# Swapping side chains on a minibinder for a ferritin-like protein

The target, a ferritin-like domain-containing protein from Eubacteriales: MDREKLISKLNWFFNLELNQVDLYTSQSRHSRDPYVKIAFERIAYIEQQHVDNIADKIKELGGKPSKIGDVLAPILGGAAGTVISAAGLSNVLRANILIEKKAMKDYKALIHSLKRTYGDIELVRLLQNNLFDEDLHTAWFQRKLASIKNK

The starting binder, 71 residues long: MKEEFKKEFRKRFRRIYGEEGFFPDVNKISDEEFDEALDNPEGLKKLGENSEFFKVMKEHYDFFLDLILKE

Computed backbone of the complex, before any changes:
């Protein structure tokens, strides 16, 4: 994969992760449940690490991280991503699961592509670490959603 | 609760890193060695060249374990 194309793909992840940080931080701020507030805050912190690491990799490749706007709305079926943070907890968790699963799918696709094109092993490890975190986030959101529905 | 989460964490770790055969080679690390690395610094150091990678994973394990225990 040529460098310009790789930078473009990483910049999409940079924006996705940055949007996730903002969304989960807002969801934490608006939650009335102290446990849920802490959970969203910690997940947002992990996503911020993803943002920073992707930004560093883009710069290492000679690019510049660039904001391209809200990339969450297409994932959520056209609903305004910025409004989701005020929704009820069940809807917030459903939206977050969709976002995390899209992230996982796209991380898997990039990892697979890089393996076929003699990709940077350090970059593949970074993407696998991010994929692993998204998998853990998905599991937590799903578990919490299930616990609400059983009440 | 802790033991169930540790087992789940180990399974997810092995699935994502082990299937691709990248780093670390989780198939050569026993369940006991993996779990000891999560539980204490001495277990982590025993992983040798893999210890720096597991340090990052242990940080994420600790975050989620603490989160689960607070519920």
């Amino acid at each position: 994969m040529d460098r310009e194309k790789l930078i473009s793909k990483l910049n999409w992840f940079f924006n996705l992760e940055l949007n996730q940080v903002d969304l989960y931080t807002s969801q934490s701020r608006h939650s009335r449940d102290p446990y849920v507030k802490i959970a969203f805050e910690r997940i947002a912190y992990i996503e911020q690490q993803h943002v920073d690491n992707i930004a560093d990799k883009i710069k290492e490749l000679g690019g510049k991280p660039s904001k391209i706007g809200d990339v969450l709305a297409p994932i959520l079926g056209g609903a305004a991503g910025t409004v989701i943070s005020a929704a009820g907890l069940s809807n917030v968790l459903r939206a977050n699961i969709l976002i995390e699963k899209k992230a996982m799918k796209d991380y898997k696709a990039l990892i697979h592509s890089l393996k076929r094109t003699y990709g940077d092993i350090e970059l593949v490890r970074l993407l696998q670490n991010n994929l692993f975190d998204e998998d853990l986030h998905t599991a937590w959101f799903q578990r919490k959603l299930a616990s609400i529905k059983n009440k | 609760m802790k033991e169930e989460f540790k087992k789940e964490f180990r399974k997810r770790f092995r699935r994502i890193y082990g299937e691709e055969g990248f780093f670390p080679d989780v198939n050569k690390i026993s369940d006991e060695e993996f779990d000891e690395a999560l539980d204490n610094p001495e277990g982590l150091k025993k992983l040798g060249e893999n210890s720096e990678f597991f340090k990052v994973m242990k940080e994420h394990y600790d975050f989620f374990l603490d989160l689960i225990l607070k519920e």

The site lies on target helices, where hydrophobic Tyr35, Phe132, Leu136 and Trp140 sit among charged Arg42, Asp133 and Asp135. The binder meets it with helix 1, the following loop, helix 4 and its terminal residue.

Every structure and outcome here comes from computation, and no affinity has been measured. Each round makes paired swaps in the parent, the best design so far.

## Round 1: phenylalanine 23 to leucine, leucine 67 to phenylalanine

Q: What happens when a loop residue and a helix 4 residue trade side chains?

A: Predicted affinity falls sharply. In the parent, binder Phe23 rests on target Arg125, and binder Leu67 on target Tyr35, Ala39 and Trp140. The variant cannot be placed reliably, so its contacts offer no explanation.

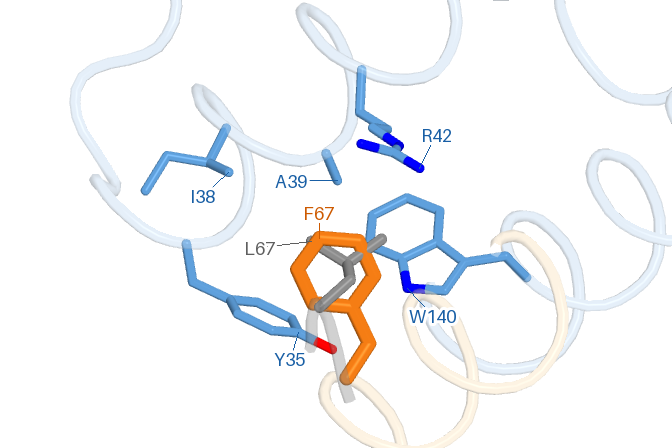
Leucine 67 to phenylalanine near target Tyr35, Ala39 and Trp140, with the old side chain gray, the new one orange and target residues blue. Throughout, dashed lines are the polar contacts of just the one model drawn; the text goes by what most predictions agree on, which may be fewer bonds.

## Round 2: arginine 15 to lysine, leucine 67 to phenylalanine

Q: How does the same helix 4 swap fare with a helix 1 partner?

A: It scores below the parent. Binder position 15 loses its salt bridge to target Asp135, and the lysine lies near like-charged target Lys108. Binder Phe67 gains target Ile38 and Arg42 but leaves Trp140, perhaps fitting less well than leucine.

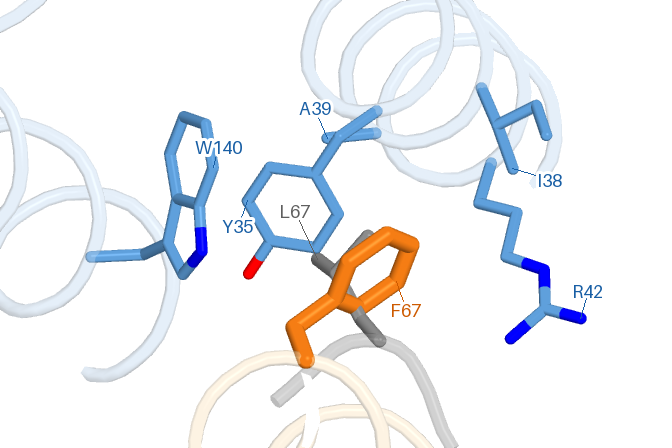
Leucine 67 to phenylalanine beside target Tyr35, Ile38, Arg42 and Trp140.

## Round 3: phenylalanine 22 to serine, valine 56 to arginine

Q: What comes of a smaller loop residue and a new charge in helix 4?

A: The pair is predicted to be advantageous and becomes the parent. Binder Ser22 gives up phenylalanine's packing on target Lys115, Ile121 and Val124. Binder Arg56 forms a salt bridge with target Asp133, where valine made no lasting contact. That bridge may outweigh the lost packing, though neither swap is tested alone.

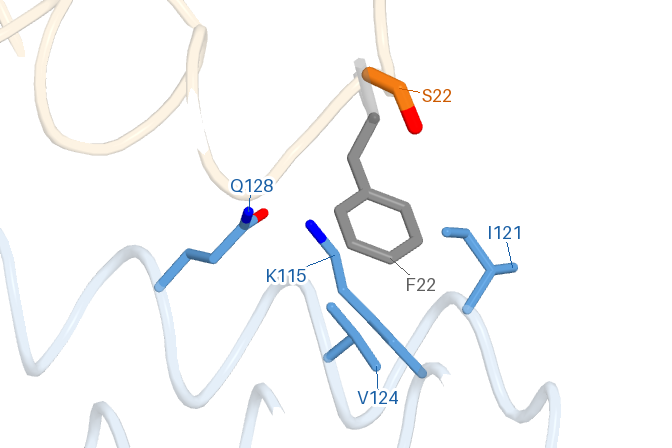
Phenylalanine 22 to serine near target Lys115, Ile121 and Val124.

## Round 4: glycine 21 to alanine, leucine 67 to lysine

Q: What do a loop methyl group and a helix 4 lysine do?

A: They are expected to hurt. Binder position 21 only grazes the target either way. Binder Leu67 packs on target Ala39, whereas lysine merely brushes Tyr35, Ile38 and Trp140. A charged tip probably suits this hydrophobic patch poorly.

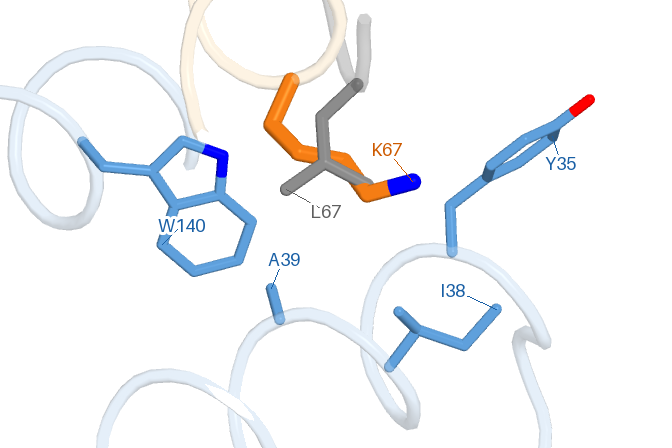
Leucine 67 to lysine near target Tyr35, Ala39 and Trp140.

## Round 5: tyrosine 17 to glutamine, phenylalanine 53 to aspartate

Q: How do polar replacements for rings in helices 1 and 4 compare?

A: The variant is less likely to bind, by the model. Binder Gln17 keeps tyrosine's hydrogen bond to target Asn129 but loses its packing on Arg125 and Phe132. Binder Asp53 also bonds to target Asn129, which phenylalanine only skimmed. New polar contacts apparently do not repay the lost rings.

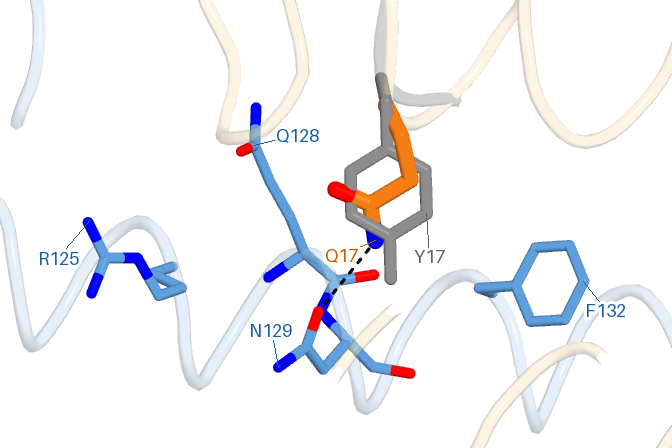
Tyrosine 17 to glutamine beside target Gln128, Asn129 and Phe132.

## Round 6: arginine 12 to phenylalanine, phenylalanine 53 to aspartate

Q: What if helix 1 gains a ring while helix 4 loses one?

A: Predicted affinity falls. Binder Phe12 packs on target Phe132, Asp135 and Ala139 but cannot make arginine's salt bridge to Asp135. Binder Asp53 again hydrogen-bonds to target Asn129. Either swap could be responsible.

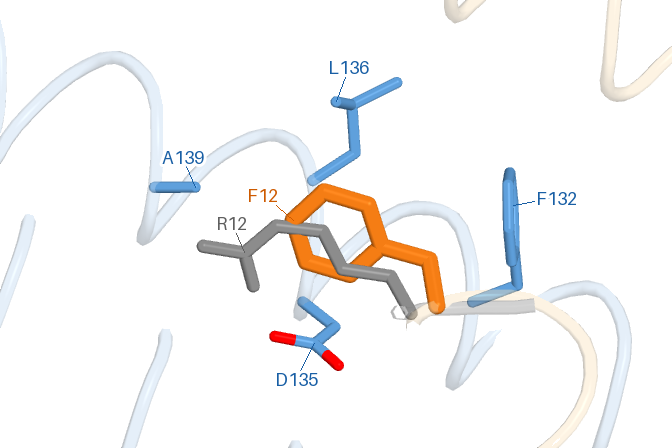
Arginine 12 to phenylalanine beside target Phe132, Asp135 and Ala139.

## Round 7: arginine 12 to phenylalanine, lysine 70 to arginine

Q: How does that ring fare alongside a conservative swap late in helix 4?

A: The design scores far below the parent. Binder Arg70 leans on target Tyr35 just as lysine does. Binder Phe12 again trades the bridge to target Asp135 for packing, making the missing charge pair the more visible suspect.

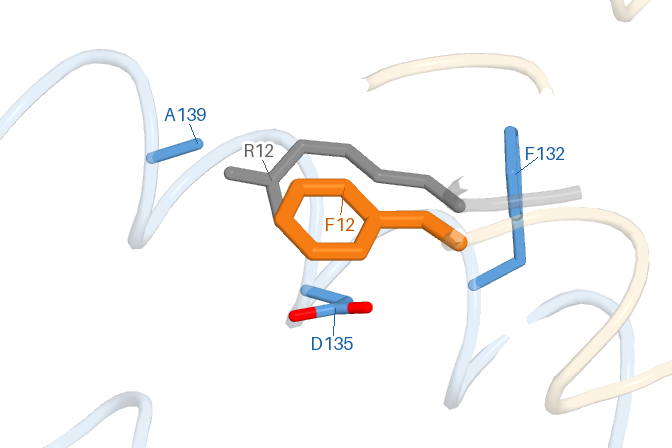
Arginine 12 to phenylalanine near target Asp135 and Ala139.

## Round 8: tyrosine 17 to glutamate, phenylalanine 63 to tyrosine

Q: What follows from an acid in helix 1 and a hydroxyl in helix 4?

A: The swaps are predicted to be severely damaging. In the parent, binder Tyr17 covers target Arg125, Gln128 and Phe132, while binder Phe63 lies against target Ile38, Ala39 and Arg42. Added polarity may disturb either patch, but no dependable complex emerges to show it.

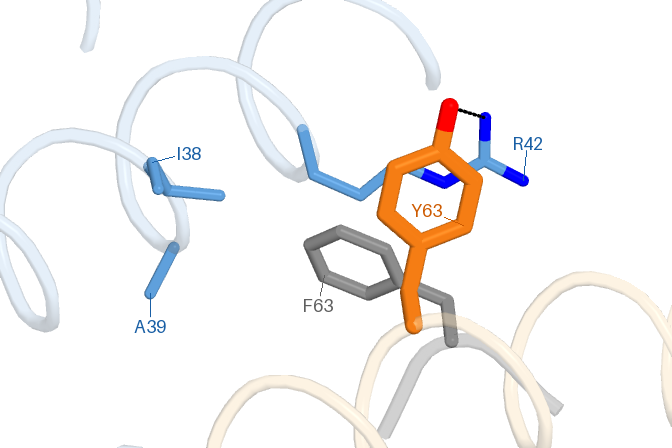
Phenylalanine 63 to tyrosine near target Ile38, Ala39 and Arg42.

## Round 9: arginine 12 to phenylalanine, histidine 60 to isoleucine

Q: What is the effect of making both helices more hydrophobic?

A: Binding is much less likely, by the model. Binder Phe12 packs broadly but again lacks the bridge to target Asp135. Binder His60 hydrogen-bonds to target Arg42 and Asp133 and packs on Ile46 and Leu136; isoleucine keeps only Ile46. These charged neighbors seem to need polar partners.

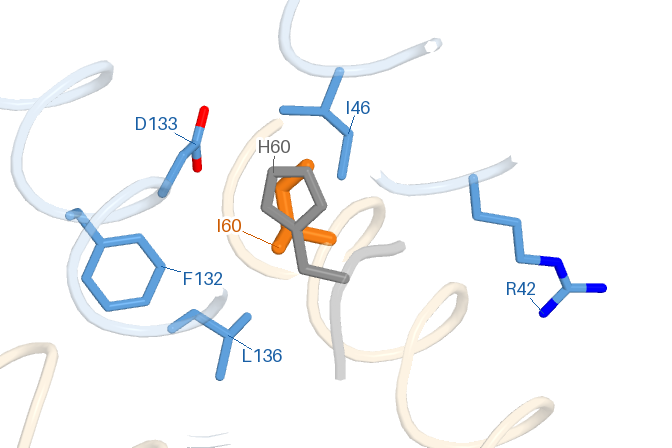
Histidine 60 to isoleucine among target Arg42, Ile46, Asp133 and Leu136.

## Round 10: glutamate 20 to phenylalanine, isoleucine 68 to glutamine

Q: How do an aromatic loop residue and an amide in helix 4 perform?

A: Predicted affinity rises, and both swaps are carried forward. Binder position 20 keeps its backbone hydrogen bond to target Lys115, and position 68 still packs on target Arg143, so their own contacts do not explain the gain. Elsewhere, binder Arg12 adds packing on target Phe132, Asp135 and Leu136, which may contribute.

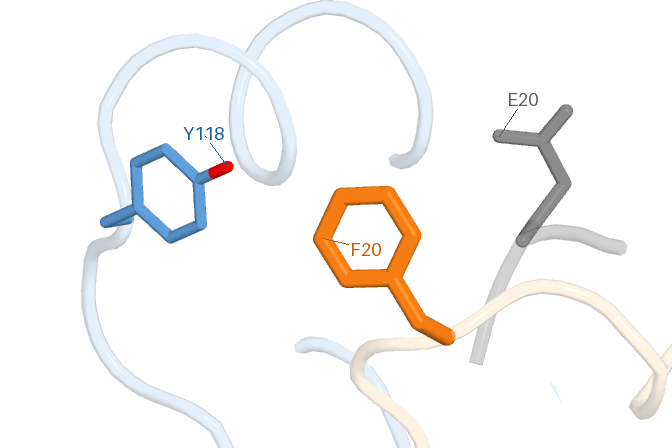
Glutamate 20 to phenylalanine near target Tyr118, with the old binder laid onto the new pose.

## Round 11: phenylalanine 53 to glutamate, arginine 56 to glutamate

Q: What do neighboring acids in helix 4 do?

A: They are expected to hurt badly. Binder Phe53's packing on target Arg125 and binder Arg56's bridge to target Asp133 both disappear. The binder adopts a different pose, with both glutamates pairing with target Arg143. Repulsion from Asp133 plausibly encourages the move.

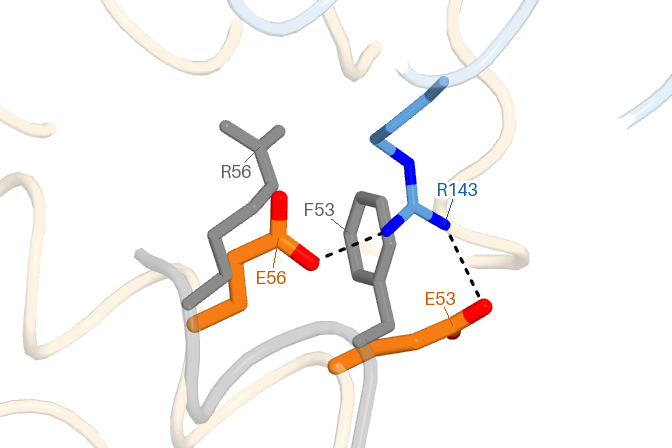
Arginine 56 and phenylalanine 53 to glutamate near target Arg143, with the old binder laid onto the new pose.

## Round 12: arginine 56 to lysine, lysine 70 to methionine

Q: What happens when helix 4 changes one basic residue and neutralizes another?

A: The variant scores below the parent. Binder Lys56 holds neither of arginine's partners, target Asn129 and Asp133, suggesting that positive charge alone is insufficient. Binder Met70 adds target Ile38 to its Tyr35 contact, without rescuing the pair.

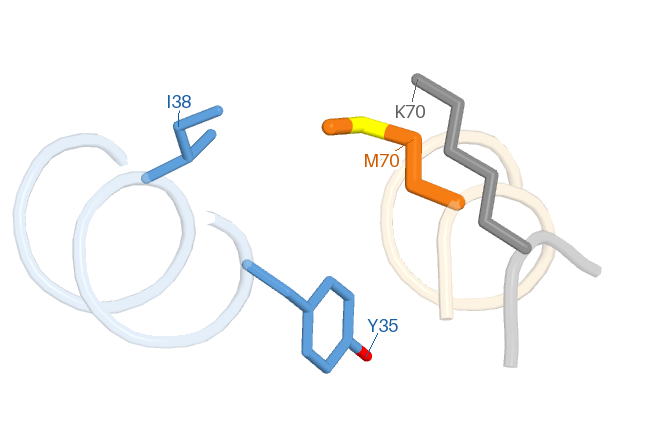
Lysine 70 to methionine beside target Tyr35 and Ile38.

## Round 13: phenylalanine 53 to aspartate, phenylalanine 63 to asparagine

Q: How does helix 4 fare with small polar residues in place of these rings?

A: Predicted affinity drops steeply, even though binder Asp53 gains a salt bridge to target Arg125. Binder Asn63 still touches target Arg42 but loses phenylalanine's packing on Ile38 and Ala39, probably leaving that hydrophobic surface poorly covered.

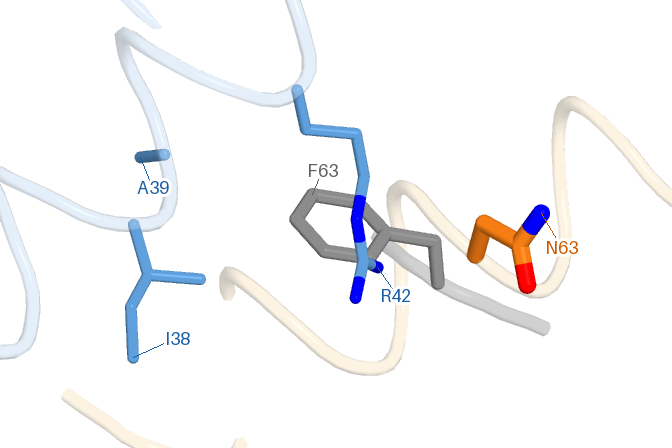
Phenylalanine 63 to asparagine near target Ile38, Ala39 and Arg42.

## Round 14: arginine 12 to tryptophan, arginine 56 to serine

Q: What results from replacing an arginine in each contacting helix?

A: The change is predicted to be highly damaging. The parent's Arg12 and Arg56 pair with target Asp135 and Asp133 respectively, and neither replacement can form a salt bridge. That is a plausible cause, but the variant's placement is too uncertain to check.

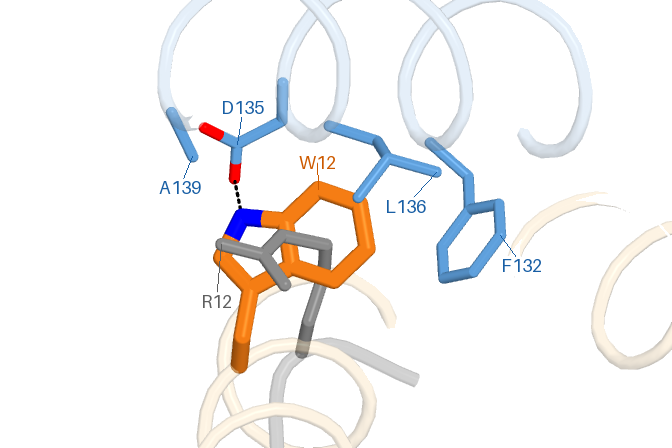
Arginine 12 to tryptophan near target Phe132, Asp135 and Leu136.

## Round 15: arginine 15 to leucine, phenylalanine 23 to glutamine

Q: What comes of a hydrophobic swap in helix 1 and a polar one in the loop?

A: The design is less likely to bind, by the model. Binder Gln23 preserves the packing on target Ile121 and the backbone hydrogen bond to Arg125. Binder Leu15 finds no steady partner, so the lost bridge to target Asp135 is the likelier cost.

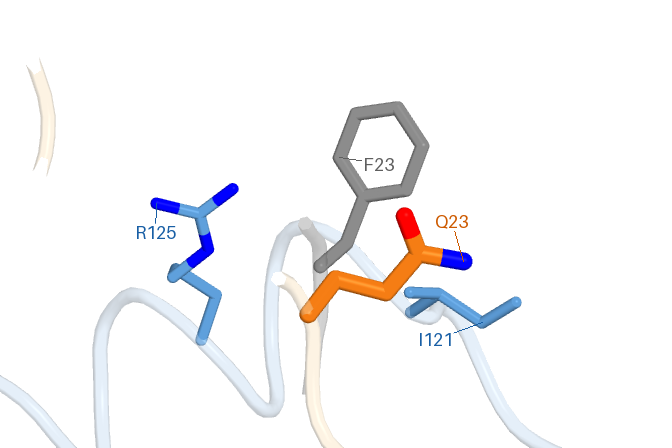
Phenylalanine 23 to glutamine beside target Ile121 and Arg125.

## Round 16: tyrosine 17 to lysine, glutamine 68 to methionine

Q: How do long, flexible side chains in helices 1 and 4 compare?

A: They score far below the parent. Binder Lys17 loses tyrosine's hold on target Gln128, Asn129 and Phe132, and binder Met68 leaves target Arg143. Binder Phe9 and Arg12 also come off target Phe132, suggesting a wider loosening of helix 1.

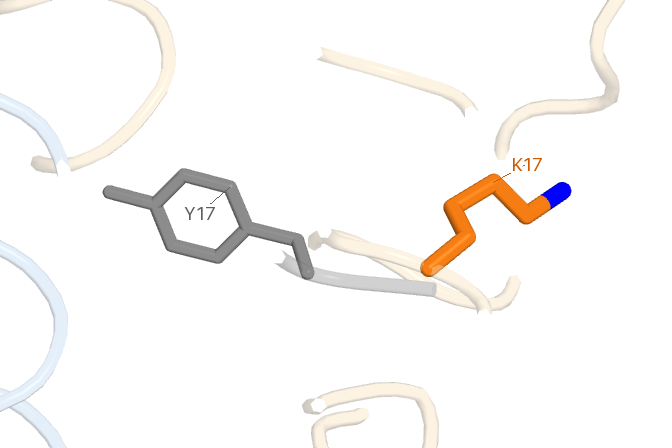
Tyrosine 17 to lysine, with the old binder laid onto the new pose and no target residue close enough to draw.

## Round 17: phenylalanine 9 to leucine, glutamate 71 to phenylalanine

Q: What happens when helix 1 loses a ring and the terminal residue gains one?

A: The pair is expected to hurt greatly. Binder Leu9 keeps target Leu136 but no longer reaches Phe132. Binder Phe71 loses glutamate's salt bridge to target Arg143 and makes no stable contact, so both ends appear to lose grip.

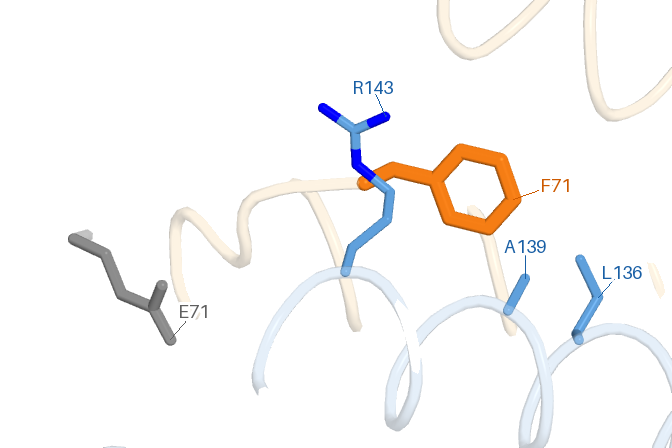
Glutamate 71 to phenylalanine near target Leu136, Ala139 and Arg143, with the old binder laid onto the new pose.

## Round 18: phenylalanine 53 to isoleucine, methionine 57 to alanine

Q: What do smaller nonpolar residues in helix 4 do?

A: They are expected to help, and both are kept. Binder Ile53 leaves target Arg125 and just skims Asn129, while binder Ala57 packs on target Phe132 as methionine does. Binder His60 exchanges its hydrogen bond to target Asp133 for one to His137, and binder Arg12 adds one to target Asp135's backbone. Less bulk may let the helices settle differently, although binder Phe9 loses its packing.

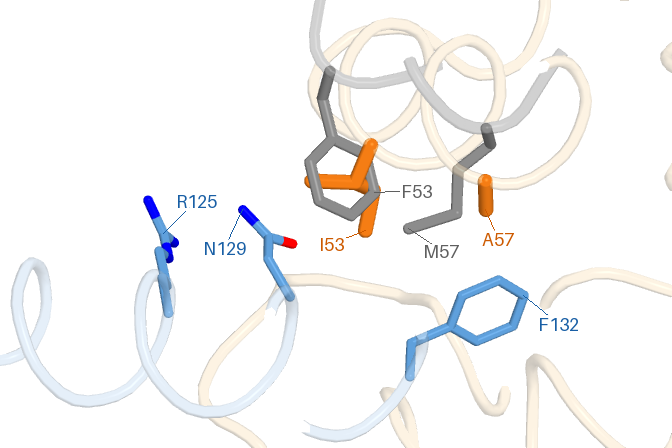
Phenylalanine 53 to isoleucine and methionine 57 to alanine near target Arg125, Asn129 and Phe132.

## The resulting design

The best design combines the swaps of rounds 3, 10 and 18, scores far above the start and has a confidently predicted interface.

Its sequence: MKEEFKKEFRKRFRRIYGEFGSFPDVNKISDEEFDEALDNPEGLKKLGENSEIFKRAKEHYDFFLDLQLKE

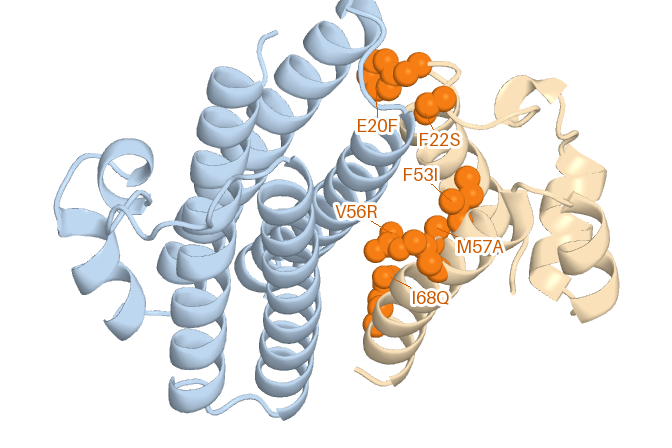
The whole final complex, with the target pale blue, the binder pale orange and side chains that differ from the start as orange spheres.

## What this target wants

Because the swaps come in pairs, single-position preferences are inferences. The predictions favor arginines at binder positions 12 and 15 for target Asp135, and at 56 for target Asp133. Binder His60 supplies both packing and hydrogen bonds between target Arg42 and His137, and binder Glu71 supplies an acid for target Arg143 or Lys144.

They also favor covering the hydrophobic patches. Binder Ile16, Tyr17 and Ala57 meet target Phe132, with the tyrosine also bonding to Asn129. Binder Phe63, Phe64 and Leu67 cover target Tyr35, Ile38, Ala39 and Trp140. In the final model, binder Phe20 packs on target Ile111, His112 and Lys115, and binder Ser22 bonds to target Gln128.

The predictions argue against aromatics at binder position 12, acids at 53 or 56, lysine as a stand-in for arginine at 15 or 56, and replacing Tyr17, Phe63 or Leu67 with more polar residues.